The target is a DUF167 domain-containing protein from an unclassified Minwuia.

Target sequence: MLLHLHVSPGASRSRVEDWRTDPDGTQRLRVRVAAPPEKGKANRAVIRLLADVLNVAPRDIEVVRGEISRAKTVQIAGAEAELRRLLPPQPPSGAQ

Starting minibinder: SSRLERRFYRQQNALDDLLDEGPDPAELSRRVAELRRTFRRLARIAEPRVAAALGEDVAYYEPWAEAYRRQ

Structure prediction before any mutation:
Amino acid sequence: MLLHLHVSPGASRSRVEDWRTDPDGTQRLRVRVAAPPEKGKANRAVIRLLADVLNVAPRDIEVVRGEISRAKTVQIAGAEAELRRLLPPQPPSGAQ
Amino acid sequence: SSRLERRFYRQQNALDDLLDEGPDPAELSRRVAELRRTFRRLARIAEPRVAAALGEDVAYYEPWAEAYRRQ
């Protein structure tokens, strides 16, 4: 499963928030992490948070796009329907 | 890697919060302009790959500012 994120580092605590739809209809799951942005710390924190939320091993999650940027894409191994049930409900794709 | 970097990250977090609250268009535009200025200062001293990633972060917010200006 590919999951598009917007990651905010330096938060007081790590949490999955809700979906944000930008003006062009692109949807990203918003994530805050307590880790600083530097040297892969934010990426490791994202992986640990999502592994806990999705009940998968950290090795099942890989950052495949946006390693340095806040707009990231992760690949998650597992049954997509099961994984999506553990995330906040994604709104309709702008009724497109 | 310093006070300027921390300012950039704080400005981004403030923009994310502003977008969640339903922003005033003038304030959104002003905040994006601030972020862009901080980016330009960072880009002069950052490694090329880092500068490119910071530029992508700024580019994420530009469509929001434009969309609100059209209202």

All structures and binding effects here are model predictions, and experiments might show something different.

The first mutant, L19W, is predicted to impair binding. Leu19, on binder helix 1, lies against the target's Arg20, and with tryptophan there the complex cannot be placed with confidence. The indole may be too bulky for this spot, though that is only an inference. The starting design remains the template, the best design so far, on which each mutant is built.

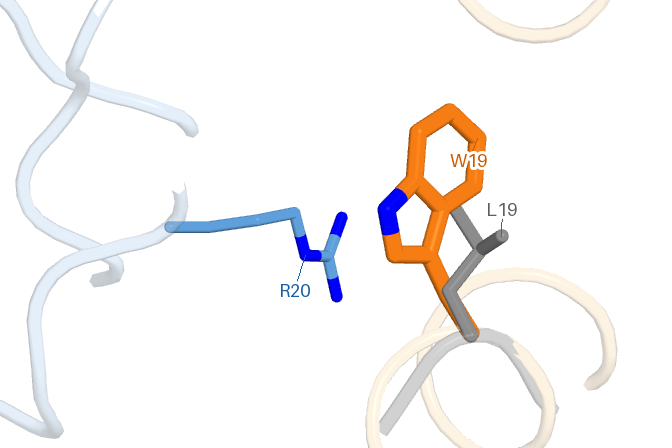
L19W laid onto the earlier pose beside target Arg20, with the old side chain gray, the new one orange and the target blue. Only one of the repeated predictions is pictured each time, with dashes for its possible hydrogen bonds; the text counts only contacts that most of the models share.

R6Q on helix 1 with V50L on helix 3 is predicted to improve binding, and this mutant becomes the template. Position 6 has no steady contact before or after, while the longer Leu50 just reaches target Ile68, which valine did not. Binder Tyr9 also loses a backbone hydrogen bond to target Arg70. A little extra hydrophobic contact may help, but neither mutation can be credited separately.

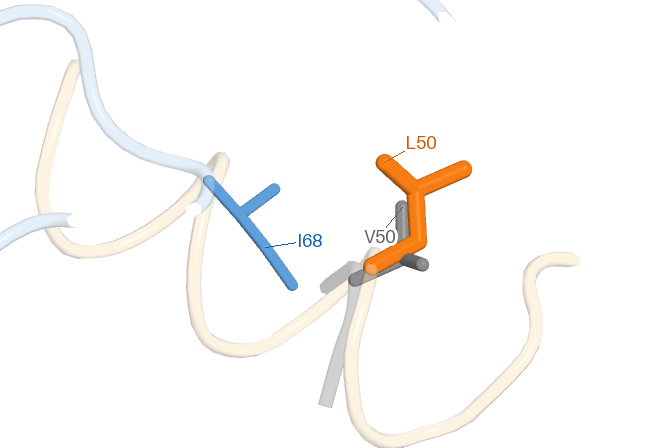
V50L with target Ile68.

Combining Y9R and N13A, both on helix 1, is predicted to be very harmful. In the template, Tyr9 rests on target Pro37 and Asn13 hydrogen-bonds to target Arg70; the mutant has no reliable pose. Aromatic rings pack well on proline, and alanine has no side-chain hydrogen bonds to offer, so either loss could matter. Both mutations are dropped.

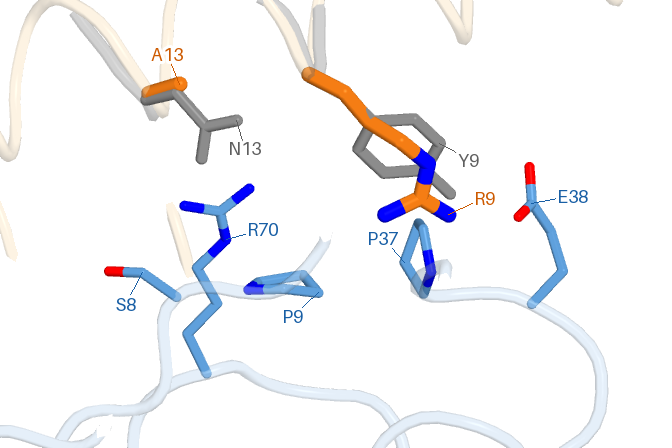
Y9R and N13A laid onto the earlier pose, with target Ser8, Pro9, Pro37, Glu38 and Arg70.

The mutant carrying L4I and E21R scores above the template and replaces it. Neither of these helix 1 positions touches the target consistently, with the old side chains or the new, so the contacts do not explain the gain.

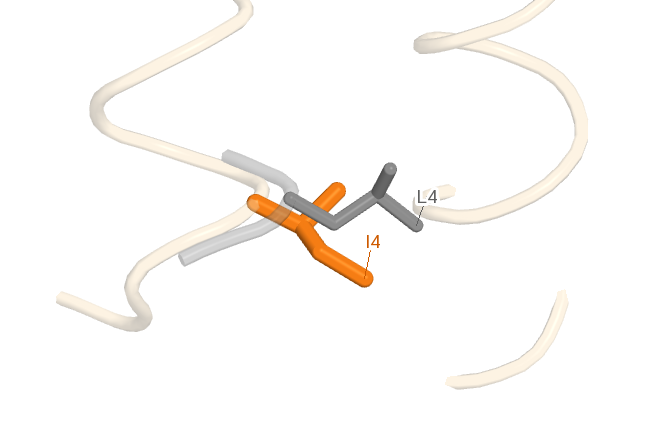
L4I, with no target residue close enough to draw.

P63A, on helix 3, is predicted to be helpful and is carried forward too. Alanine packs against target Pro23 just as the proline did. Elsewhere, binder Asp16 gains a hydrogen bond to target His6, while binder Leu19 eases off target Arg20 and binder Tyr60 loses a hydrogen bond to target Asp22. Proline lacks the amide hydrogen a helix needs, so alanine plausibly gives a more regular helix while keeping a small nonpolar contact.

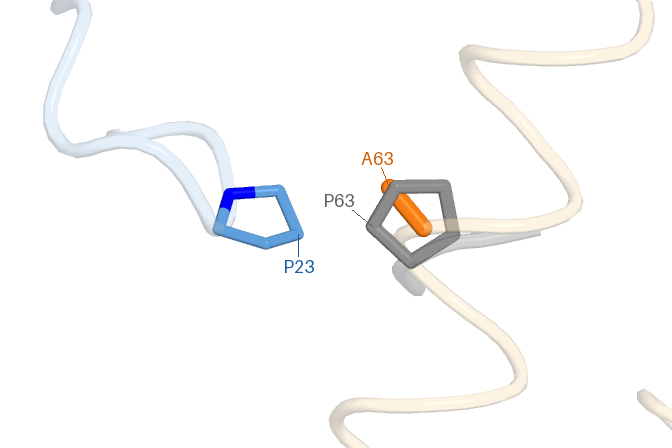
P63A with target Pro23.

With D20E, predicted binding is essentially unchanged, and the template keeps its aspartate. Asp20, on helix 1, forms salt bridges with the target's Arg20, Arg30 and Arg32, despite the like charge of target Glu17 nearby. Glutamate gives up Arg20 but holds the other bridges and packs along Arg30. This basic patch seems to accept a carboxylate on either length of side chain.

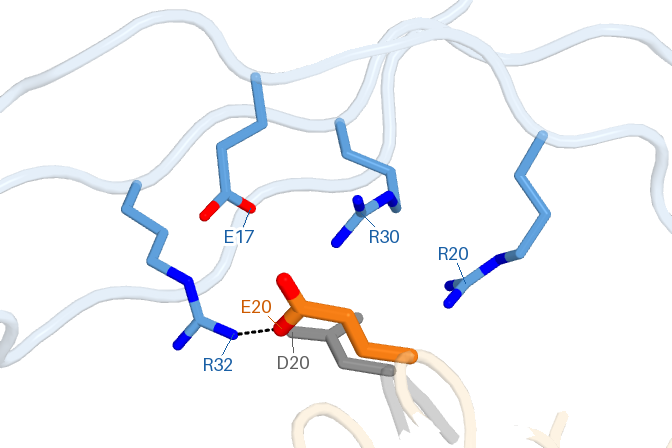
D20E among target Glu17, Arg20, Arg30 and Arg32.

Y61W scores far below the template and is set aside. Tyr61, on helix 3, only grazes target His6 and Arg70, and tryptophan likewise just brushes His6 and Arg20. Binder Asp57 stops packing on target Ser69, but helix 1 gains contacts, including a salt bridge from Asp16 to target Arg20. These shifts do not account for so large a drop; perhaps the bigger ring disturbs how the binder's helices sit together.

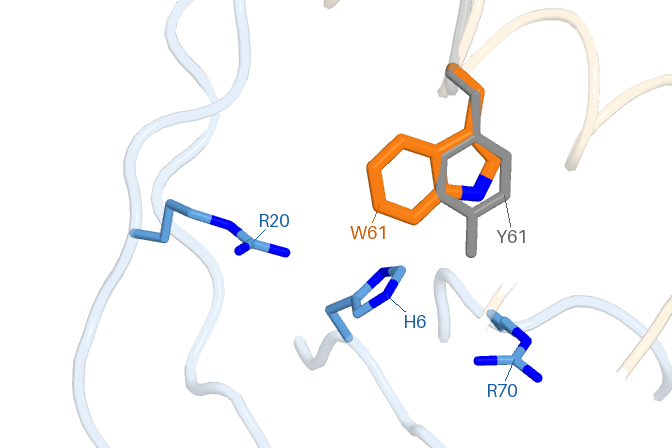
Y61W with target His6, Arg20 and Arg70.

Q12M is predicted to be harmless, but brings no gain and is not kept. Gln12, on helix 1, both packs against target Arg70 and hydrogen-bonds to it. Methionine retains only the packing, while binder Tyr61 picks up a hydrogen bond to that arginine. Although hydrogen bonds to target His6 and Ser69 lapse elsewhere, a slim, flexible side chain lying along Arg70 appears to be enough here.

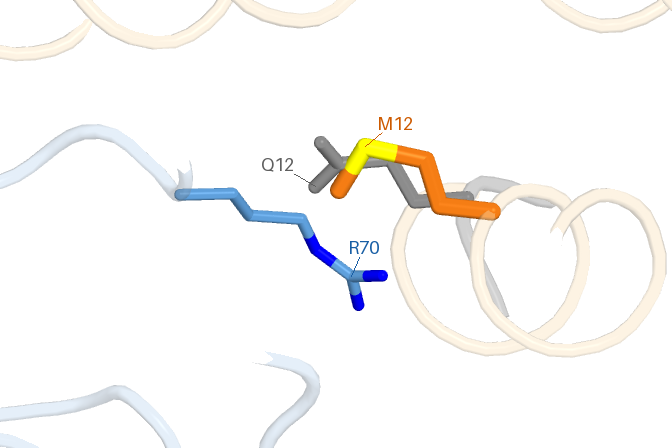
Q12M with target Arg70.

The mutation W64L is predicted to impair binding, so the tryptophan stays. From helix 3, Trp64 spreads across target Arg20, Thr21, Asp22 and Pro23, whereas leucine reaches only Pro23. Binder Asp16 also loses its hydrogen bond to target His6, though Tyr60 regains its own to target Asp22. This stretch of strand and loop probably needs a broad, flat ring to cover it.

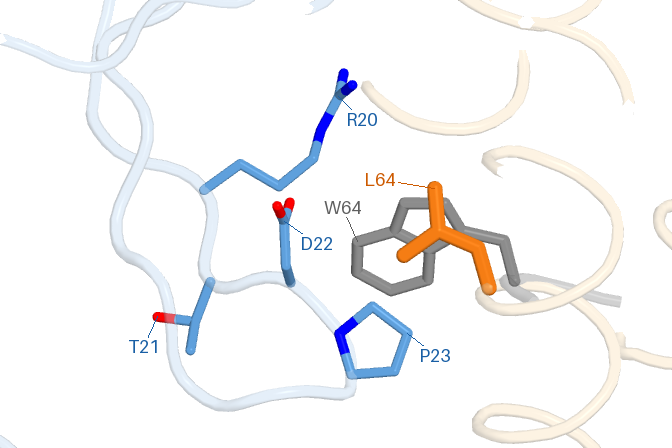
W64L with target Arg20, Thr21, Asp22 and Pro23.

A52E scores level with the template and is not adopted. Neither alanine nor glutamate at this helix 3 position makes a lasting contact, which fits the indifference to charge. The neighboring Ala53 loses its backbone hydrogen bond to target Ser69, at no apparent cost.

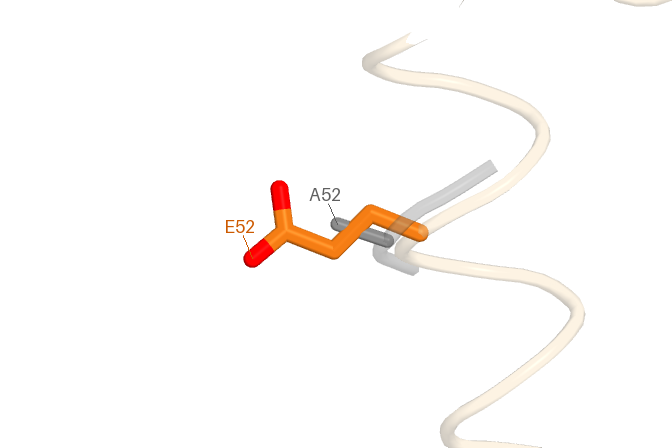
A52E, with no target residue close enough to draw.

Together, Q12Y and R49G are predicted to impair binding severely, and the template stands. Binder Gln12 is in close contact with target Arg70, and Arg49, on helix 3, only skims target Ile68; once both are replaced, no dependable pose emerges. Since methionine is tolerated at position 12, the lost hydrogen bond is an unlikely explanation. A rigid tyrosine could crowd the site, or glycine could loosen the helix, and this mutant cannot tell the two apart.

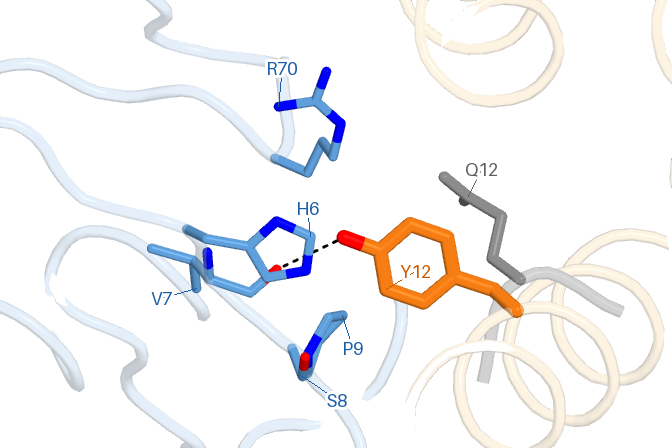
Q12Y with target His6, Val7, Ser8, Pro9 and Arg70.

Pairing N13A with D20E gives a mutant that scores far below the template and is discarded. Binder Glu20 makes the same contacts as when it was tested alone and proved neutral, which points to position 13. There, asparagine hydrogen-bonds to both the backbone of target Pro9 and Arg70, while alanine hardly reaches Arg70. Binder Asp57 also stops packing on that arginine, and Ser1 lets go of target Glu38. The Asn13 amide probably helps hold Arg70 where both helices can use it.

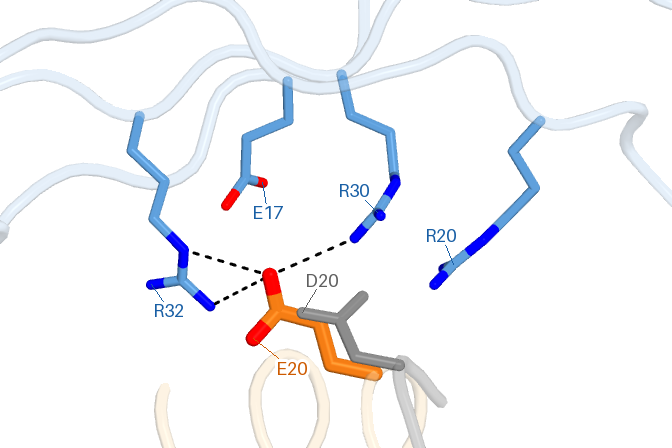
D20E with target Glu17, Arg20, Arg30 and Arg32.

For L19I with D20N, the predicted effect on binding is strongly harmful, and neither is retained. Binder Ile19 packs on target Arg20, which the template's leucine only brushes. Asn20 hydrogen-bonds to that arginine and lies against target Arg30, but its salt bridges are gone. Binder Asn13 and Glu56 also lose hydrogen bonds to target Pro9 and Ser69. Escaping the repulsion from target Glu17 seems poor compensation for the lost charge, although the β-branched isoleucine may share the blame.

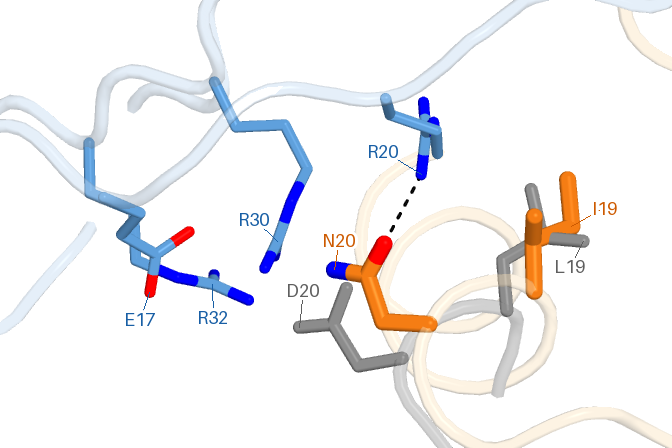
D20N and L19I with target Glu17, Arg20, Arg30 and Arg32.

D16E on helix 1 plus E56V on helix 3 is predicted to weaken binding greatly, leaving the template as it is. Binder Asp16 hydrogen-bonds to target His6 and Ser8 and forms a salt bridge with Arg70. The longer glutamate keeps His6 but loses Ser8 and pairs with target Arg20 instead, while binder Asp20 loses its own bridge to that arginine. Val56 cannot make the hydrogen bond that Glu56 made to target Ser69. Either the altered reach or the lost polar group could be responsible.

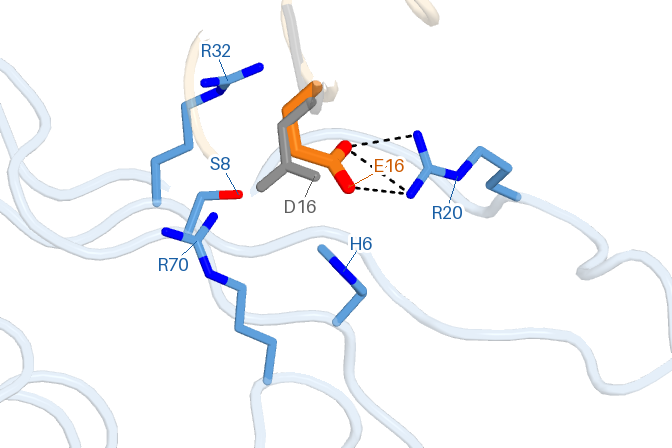
D16E with target His6, Ser8, Arg20, Arg32 and Arg70.

A mutant with D17Y and D20N scores far below the template and is also dropped. On helix 1, Asp17 forms a salt bridge with target Arg32, whereas tyrosine finds no steady partner. Asn20 offers only neutral hydrogen bonds to target Arg20 and Arg30, and hydrogen bonds to target Ser8, Pro9 and Ser69 disappear as well. Both D20N mutants fare badly while D20E alone is tolerated, suggesting that the charge matters, though D20N is never tested by itself.

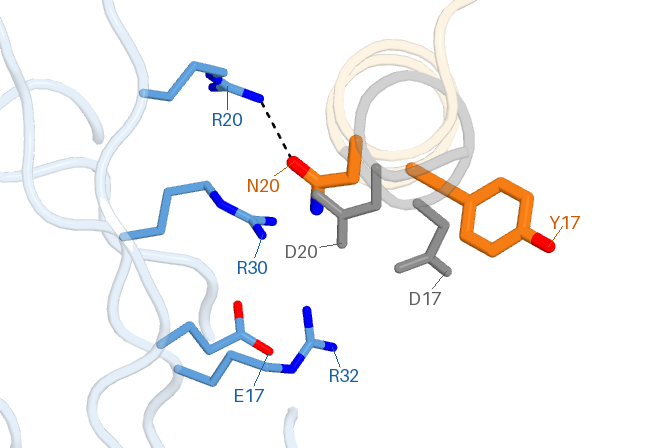
D20N and D17Y with target Glu17, Arg20, Arg30 and Arg32.

N13P is predicted to be very harmful to binding and is not kept. It removes the binder amide that links target Pro9 and Arg70, and the complex no longer settles into a trustworthy pose. Proline may also distort helix 1, but the poor results with alanine suggest that the missing hydrogen bonds are a problem in themselves.

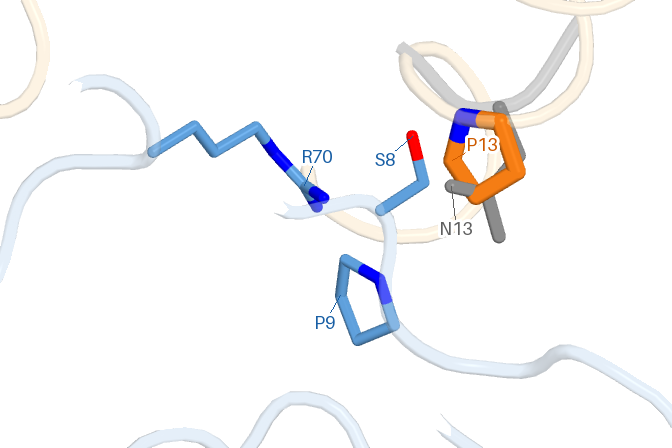
N13P with target Ser8, Pro9 and Arg70.

The best design overall is therefore the template carrying L4I, R6Q, E21R, V50L and P63A. It has a confidently modelled interface and is predicted to bind far better than the start.

Final sequence: SSRIEQRFYRQQNALDDLLDRGPDPAELSRRVAELRRTFRRLARIAEPRLAAALGEDVAYYEAWAEAYRRQ

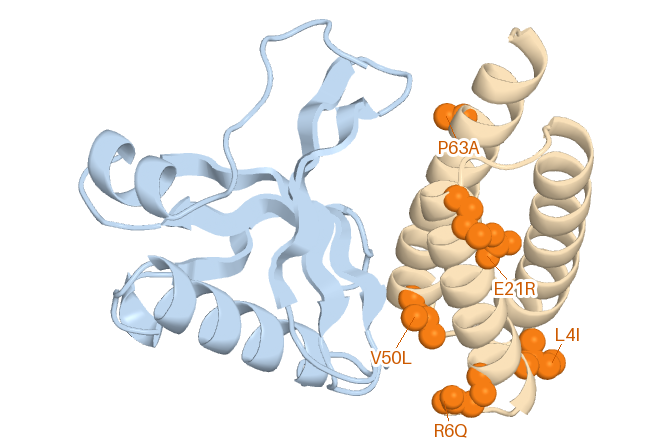
The final complex, with the target pale blue, the binder pale orange and the side chains that differ from the start as orange spheres.

The predictions favor a binder that meets this target's arginines with well-placed polar and acidic groups. On helix 1, that means asparagine at 13 for target Pro9 and Arg70, the short aspartate at 16 for His6, Ser8 and Arg70, and carboxylates at 17 and 20 for the patch formed by Arg20, Arg30 and Arg32. Position 12 takes a slim glutamine or methionine, Tyr9 covers target Pro37, and in the final model Ser1 and Gln6 hydrogen-bond to target Glu38.

On helix 3, the models favor a broad aromatic at 64 and alanine over proline at 63, both beside target Pro23. Binder Ala53, Glu56 and Asp57 line the target loop from Ile68 to Arg70, and Tyr60 lies against target His6 and Asp22. The changes to avoid are tryptophan at 19 or 61, a smaller side chain at 64, loss of the amide at 13 and, less certainly, neutralizing the acids at 17 and 20. The predicted gains all come from mutations at the rim of the interface or away from it, with these central residues left intact.